Mutating a nanobody against a GlcG-related protein

The target is the adenosylcobalamin biosynthesis GlcG-related protein from Pseudomonadota.

Target sequence: MKLPATLAATALTLGLVAAPLQADEAPVTMNIKVMTLDTASRLAWATLEACREAGVNVAVTVVDRGGNTQVVLRDTLAVDLTLEISRQKAYTAMSFNGPLSEMEDRFTKPFQVGKVDGVVFSAGGLPIHAAGRIIGGIGVSGAPSGETDEMCARKGLDEIRMDLEMVQP

Starting nanobody, numbered sequentially along the chain: QVQLQESGGGLVQAGGSLRLSCAASGYISDFNLVGWYRQAPGKEREFVAAILINGNLLYADSVKGRFTISRDNAKNTVYLQMNSLKPEDTAVYYCAAALKRGGEWYDYWGQGTQVTVSS

Computed backbone of the complex, before any changes:
Amino acid sequence: MKLPATLAATALTLGLVAAPLQADEAPVTMNIKVMTLDTASRLAWATLEACREAGVNVAVTVVDRGGNTQVVLRDTLAVDLTLEISRQKAYTAMSFNGPLSEMEDRFTKPFQVGKVDGVVFSAGGLPIHAAGRIIGGIGVSGAPSGETDEMCARKGLDEIRMDLEMVQP
Amino acid sequence: QVQLQESGGGLVQAGGSLRLSCAASGYISDFNLVGWYRQAPGKEREFVAAILINGNLLYADSVKGRFTISRDNAKNTVYLQMNSLKPEDTAVYYCAAALKRGGEWYDYWGQGTQVTVSS
């Protein structure tokens, strides 16, 4: 038994563009953006130089999205404890996606995570974003106040701000 | 308003296992932290495990190697697999989340689910 082909063909030949309904499955892989070492180094140096201008010796650590260290700078007179603290500040700011100065009281009580090794909620850490996504973190330790540490990081980020803003989605 | 609802608590023998679930009404991938806290009678609430917004997992030392936190984004659910349970794991377990939105921080807590580990 044949259907009249002429009725069906006429509807299909009028150039109707129907967007296909796509049933997407979850992708197996994804692309992520990673800051180059050259850019991370410019950030770290600009940060350290901002602290030198403020008269303080610091350590600066830049981490990627996975929390892996990309750059470490320790100014000559910064004490050894600043290395680990700057790394922990960078990790914490990246992992919680926020400036540490905004989190000093939040994650000690009632959301106490301060007993977990590797996190620090003292000012001096900032997340790094490009194309609306977090790509890393920066941490600074060694100034008399965490406010000064964080100011240095913010000035360092300002040095690369235009480059970060030009990153395509 | 984000709402969190725990399930899966109960009574279990020492050495046993339980899996807790936390169903969220918001997208769990947007939370800066989502995870589990517990409170035993007469003690302060303590951190157990969390998933951070970058995907990193955190565990309290007392549960490392025994508990596993995971999530299913499609079901908007966070899980806590608790193995090798001990009587000292007895507590009310709370699902909790922290979210930064519009420059402000918001905290969300579930109602809690009782876990009791008997000898």

All structures and effects on binding below come from computation, not from experiment.

Predicted binding after A98G is far worse than that of the parent, which for now is the starting design. A98 sits in the binder's CDR3, with its methyl group against target F107 and F111. Glycine removes that group and loosens the backbone, and either change could unsettle the fit against the two rings. The variant cannot be placed reliably on the target, so the cause is uncertain. A98 stays.

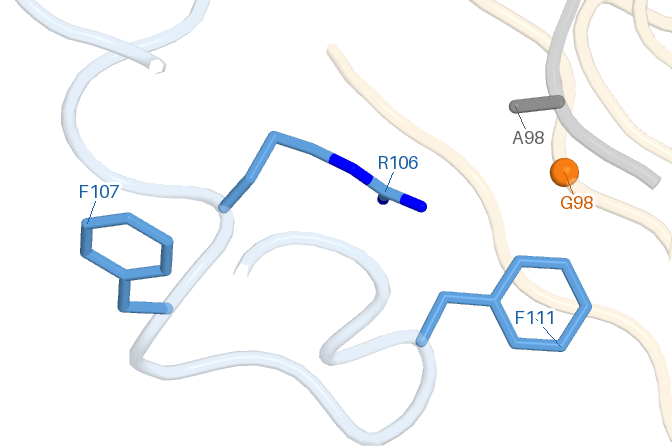
A98G beside target R106, F107 and F111, with the old side chain in gray, the new residue in orange and the target's residues in blue. Only one of the repeated predictions is pictured each time, with dashes for its possible hydrogen bonds; some don't hold up in repeat predictions, and the text doesn't count them.

The computed verdict on D107I is much worsened binding. In the parent, this CDR3 aspartate forms a salt bridge with target R106 and rests against target F111. Isoleucine offers a nonpolar surface but cannot pair with an arginine, and no dependable complex emerges. Loss of the charge pair is a plausible cause, and the mutation is dropped.

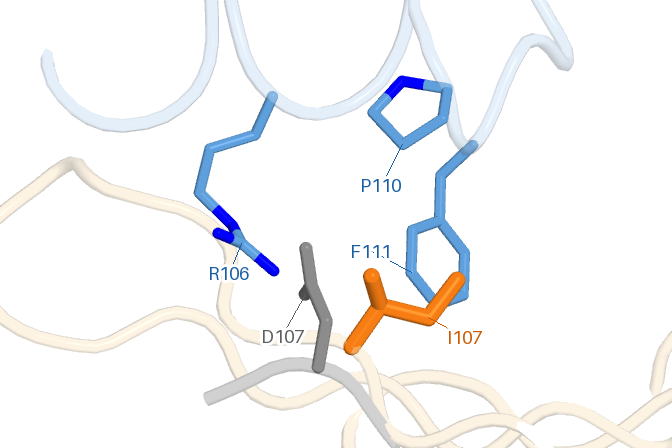
D107I laid onto the parent's pose, with target R106, P110 and F111.

W105S is predicted to weaken binding sharply. The CDR3 tryptophan spreads across target M103, R106 and F107, all helical residues. A small, polar serine could cover little of that surface, which probably explains why the variant finds no convincing binding position. The parent keeps W105.

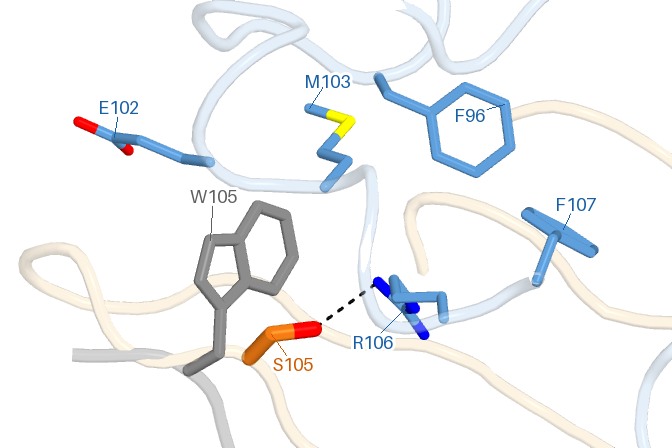
W105S among target F96, E102, M103, R106 and F107.

In the model, the Y106W variant looks like neither a better nor a worse binder than the parent. The binder's Y106, also in CDR3, only grazes target R106, and tryptophan does the same. A larger ring seems to have little to gain at this fringe of the interface, so tyrosine remains.

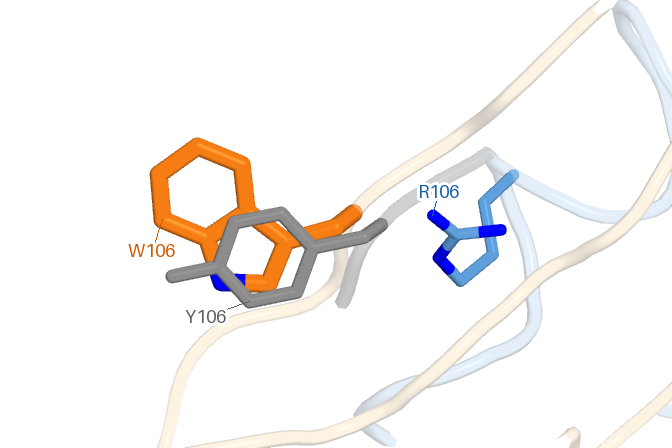
The binder's Y106W next to target R106.

For the K100H variant, predicted binding persists essentially unchanged. The CDR3 lysine makes a salt bridge with target E102, and histidine replaces it with a hydrogen bond to the same glutamate. A polar partner apparently serves about as well here as a fully charged one. With nothing gained, K100 is retained.

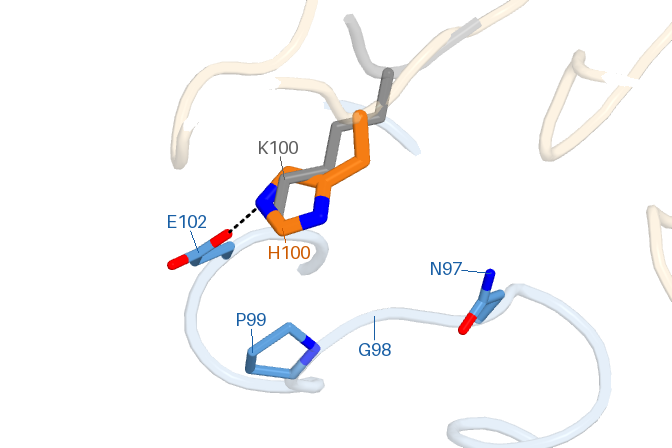
K100H with target N97, G98, P99 and E102.

With I53Y, the binder is expected to bind much more tightly. The CDR2 isoleucine touches only target F96. Tyrosine lies against both F96 and N97, and its backbone forms a hydrogen bond with the backbone of target S95. The flat ring may suit this spot, where a target helix gives way to a loop, by covering more surface while letting the main chains meet. This variant becomes the parent.

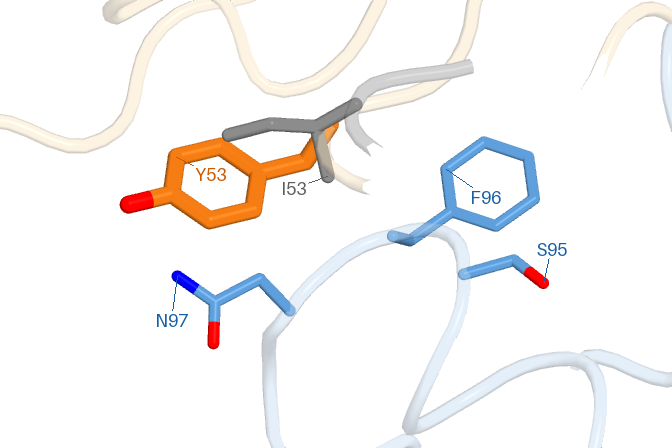
I53Y with target S95, F96 and N97.

Modelled binding after W105R is far worse than that of the new parent. Arginine is long, but it lacks the broad aromatic face of tryptophan and would bring a positive charge close to target R106. Any attraction to nearby target E102 appears not to compensate. These are inferences, since the variant yields no trustworthy arrangement with the target. It is set aside.

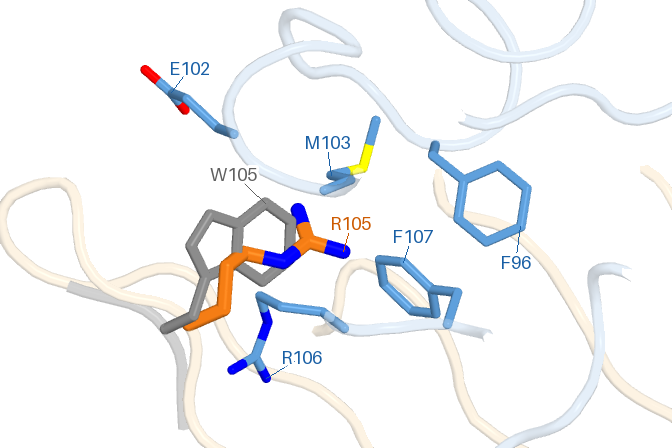
W105R laid onto the parent's pose, near target E102, M103, R106 and F107.

The computed verdict on A98V is improved binding. In the current parent, A98 reaches only target F107, whereas valine reaches both F107 and F111. The binder's W105 loses its own contact with F107, yet the net effect is favorable. Together with the glycine result, this suggests that the two phenylalanines reward a little more nonpolar bulk at this position. V98 is carried forward with Y53.

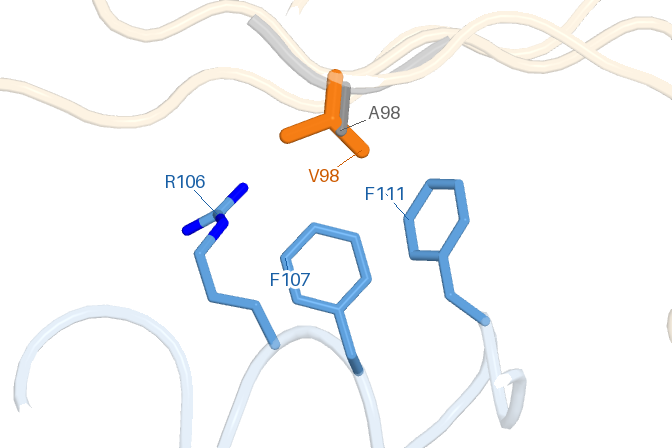
A98V with target R106, F107 and F111.

N54A is predicted to strengthen binding. The CDR2 asparagine hydrogen bonds to the backbone of target R65 and touches target M94 and S95, with a further bond from its backbone to that of S95. Alanine keeps only the interactions with S95. The contacts alone do not explain the gain, though a small side chain might ease crowding or spare the cost of burying a polar amide. A54 joins the parent.

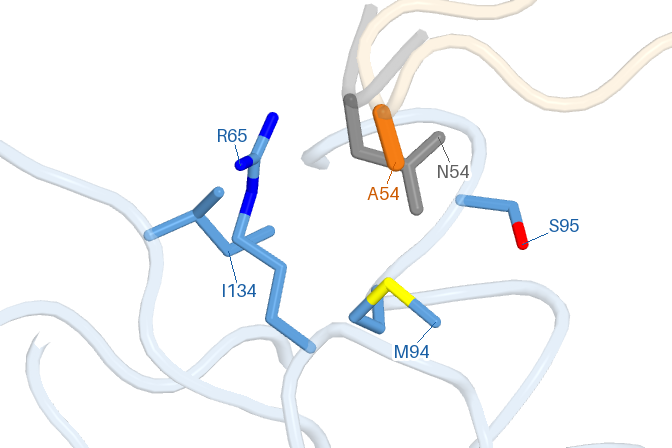
N54A among target R65, M94, S95 and I134.

The W105L variant looks like a worse binder than the parent in the prediction. At this stage W105 hydrogen bonds to target E102 and lies across E102, M103 and R106. Leucine still meets M103 and R106 and adds a backbone hydrogen bond to R106, but it loses E102 altogether. A medium nonpolar side chain seems to do part of the job, without the reach or the ring NH of tryptophan. W105 stays.

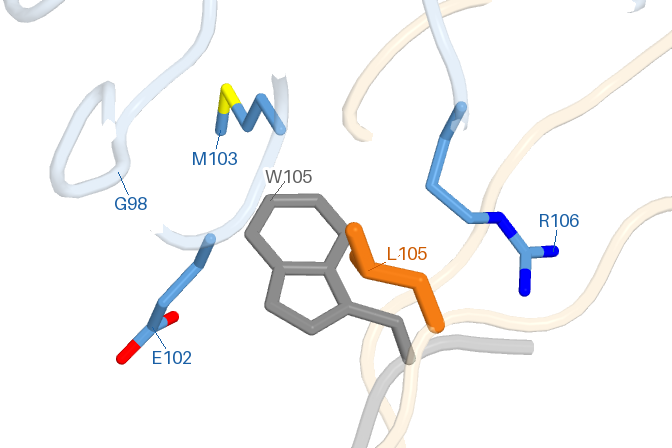
W105L with target G98, E102, M103 and R106.

For the Y53W variant, computed binding deteriorates severely. In the parent, Y53 now touches target I134 as well as F96 and N97. Tryptophan holds on to F96, N97 and the backbone bond with target S95, but loses I134, while the binder's A54 gains a backbone hydrogen bond to target R65. Being aromatic is apparently not enough, and the fused rings may fit this site less well than a single ring. The mutation is dropped.

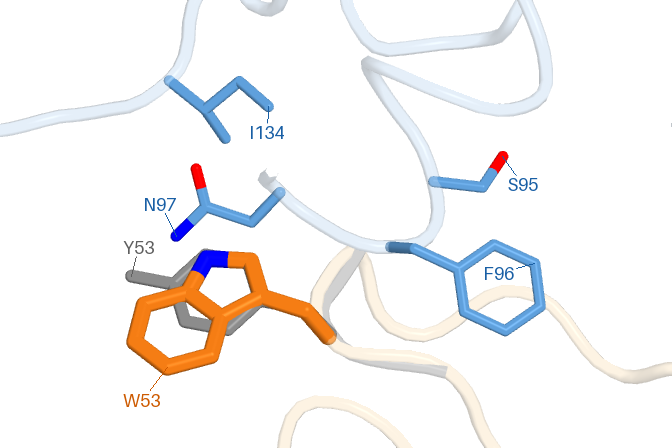
Y53W with target S95, F96, N97 and I134.

With L52I, the binder is expected to bind less tightly. Both isomers sit against target S95 and F96 from this CDR2 position, and the binder's A54 again picks up a backbone hydrogen bond to target R65. Nothing in these contacts accounts for the decline. Branching closer to the backbone may simply give a poorer fit. L52 is retained.

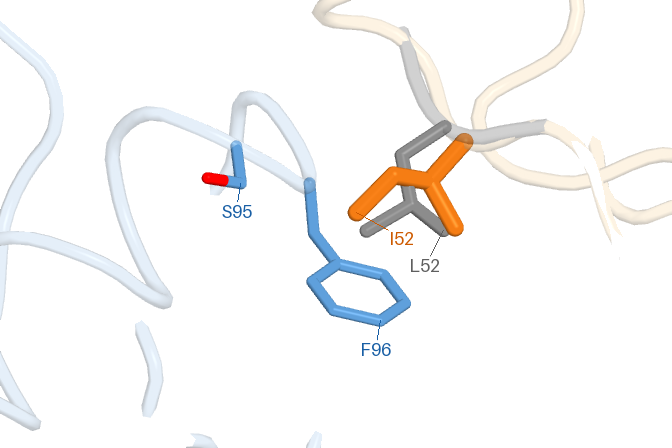
L52I beside target S95 and F96.

Predicted binding after Y53V is worse than that of the parent. Valine still meets target F96 and N97, but the contact with I134 and the backbone bond with S95 both disappear. The binder's A54 gains a backbone hydrogen bond to target R65 and a contact with M94, without making up the difference. Valine is probably too short to span the patch that tyrosine covers, and the parent stands.

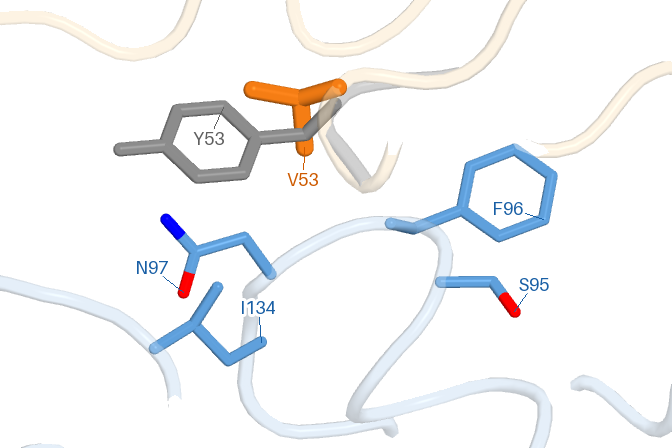
Y53V among target S95, F96, N97 and I134.

The computed verdict on N32S is steady binding. This CDR1 asparagine hydrogen bonds to the target backbone at both F96 and N97, and the shorter serine keeps only the bond to F96. The second bond therefore seems to add little, at least while a small polar residue supplies the first. N32 remains.

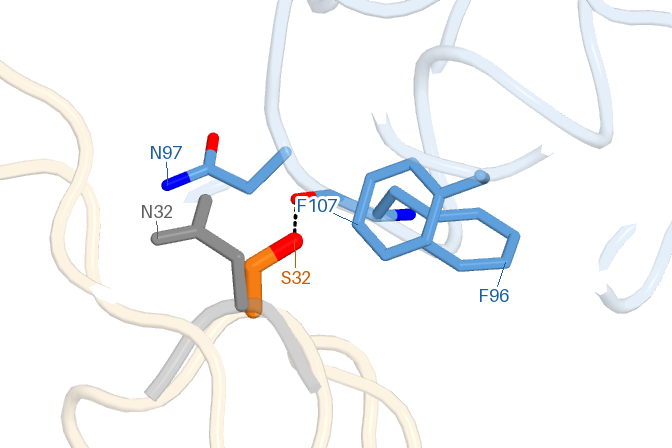
N32S with target F96, N97 and F107.

N56H leaves predicted binding about where it is. In CDR2, N56 hydrogen bonds to target Y91 and S95. Histidine keeps the bond to Y91, trades the one to S95 for a bond to the backbone of target R65, and lies against G66, Y91 and S95. The wider contact brings no clear benefit, perhaps because gains and losses cancel. The mutation is not carried forward.

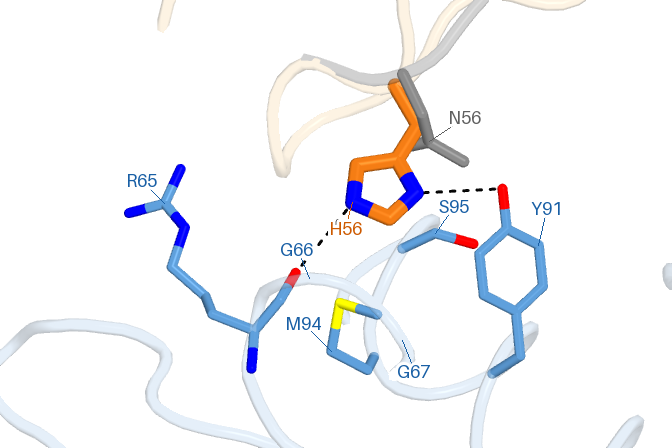
N56H near target R65, G66, Y91 and S95.

As modelled, the Y53R variant looks like a much worse binder than the parent. Arginine touches only target N97, giving up F96, I134 and the backbone bond with S95. Elsewhere, the binder's N32 loses its hydrogen bond to target N97 and its W105 loses the one to target E102, although its A54 gains contacts with target R65 and M94. A flexible, charged chain appears ill suited to this largely nonpolar patch. Y53 stays.

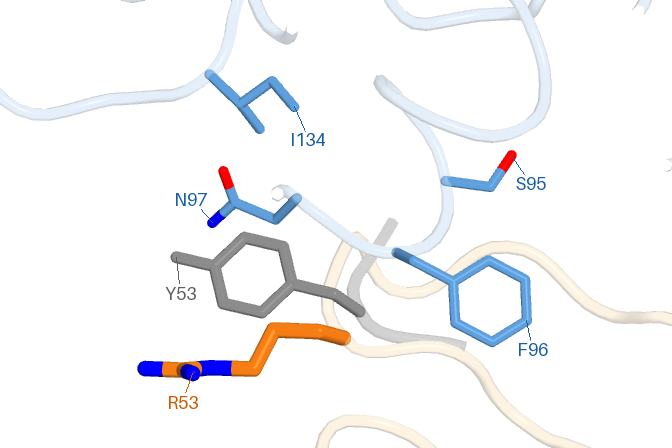
Y53R with target S95, F96, N97 and I134.

For the Y53L variant, binding is predicted to deteriorate steeply. Leucine likewise keeps only target N97. The binder's A54 gains a contact with target M94, but its V98 and D107 both lose touch with target F111, hinting at a shift that extends to CDR3. Since the smaller valine costs less, shape seems to matter here beyond size or hydrophobicity alone. The parent is unchanged.

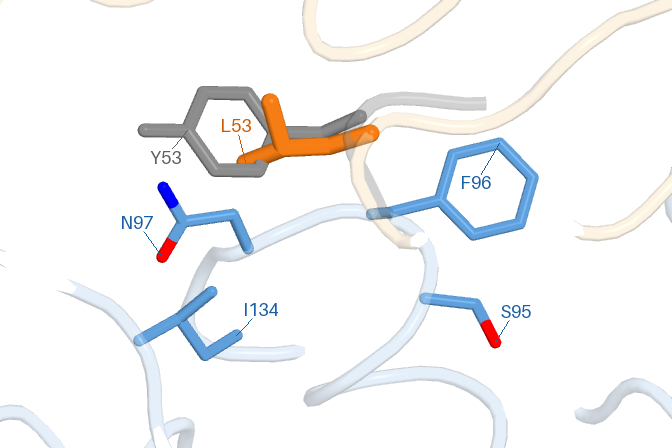
Y53L beside target S95, F96, N97 and I134.

With L52N, the binder is expected to bind far less tightly. Asparagine is close to leucine in size, but would put a polar amide where the parent has hydrocarbon against target S95 and F96. No reliable complex is available to inspect. Read alongside L52I, the result suggests that this position needs both the nonpolar character and the shape of leucine, which is kept.

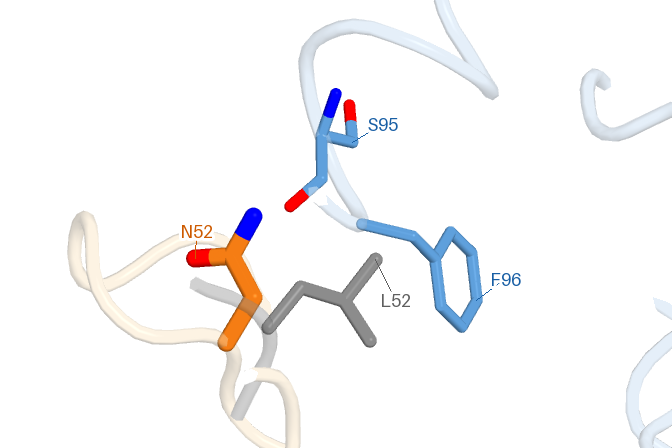
L52N laid onto the parent's pose, with target S95 and F96.

The best design overall is I53Y+N54A+A98V. It is predicted to bind far better than the starting nanobody, and its interface is modelled with confidence.

Final sequence: QVQLQESGGGLVQAGGSLRLSCAASGYISDFNLVGWYRQAPGKEREFVAAILYAGNLLYADSVKGRFTISRDNAKNTVYLQMNSLKPEDTAVYYCAAVLKRGGEWYDYWGQGTQVTVSS

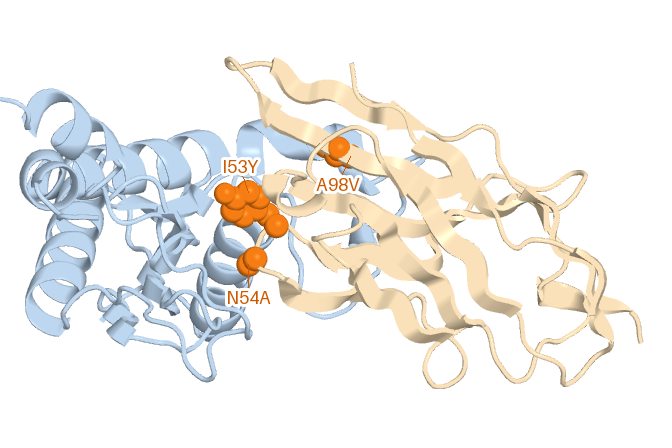
The whole final complex, with the target in pale blue, the binder in pale orange and the side chains of I53Y+N54A+A98V as orange spheres.

The predictions favor a binder that covers two neighboring patches on this target. Around target S95, F96, N97 and I134, they favor a CDR2 with leucine at 52, tyrosine at 53 and a small alanine at 54, the latter two bonding through their backbones to S95. Around target E102, M103, R106, F107 and F111, they favor a CDR3 with a compact nonpolar valine at 98, a broad tryptophan at 105 and an aspartate at 107 to pair with target R106. The binder's framework residues Y37, F47 and W109 add contacts with target F111, V113 and V116, though no variant tests them.

Binder positions 32, 56 and 100 each accept another hydrogen-bonding residue, and 106 another aromatic, with little predicted effect. The changes to avoid are glycine at 98, isoleucine in place of the acid at 107, a smaller or positively charged residue at 105, and a polar or differently branched one at 52. At 53, the larger, aliphatic and charged alternatives tried all fall short of tyrosine. Overall, the predictions favor a close fit against the target's phenylalanines more consistently than they favor extra hydrogen bonds.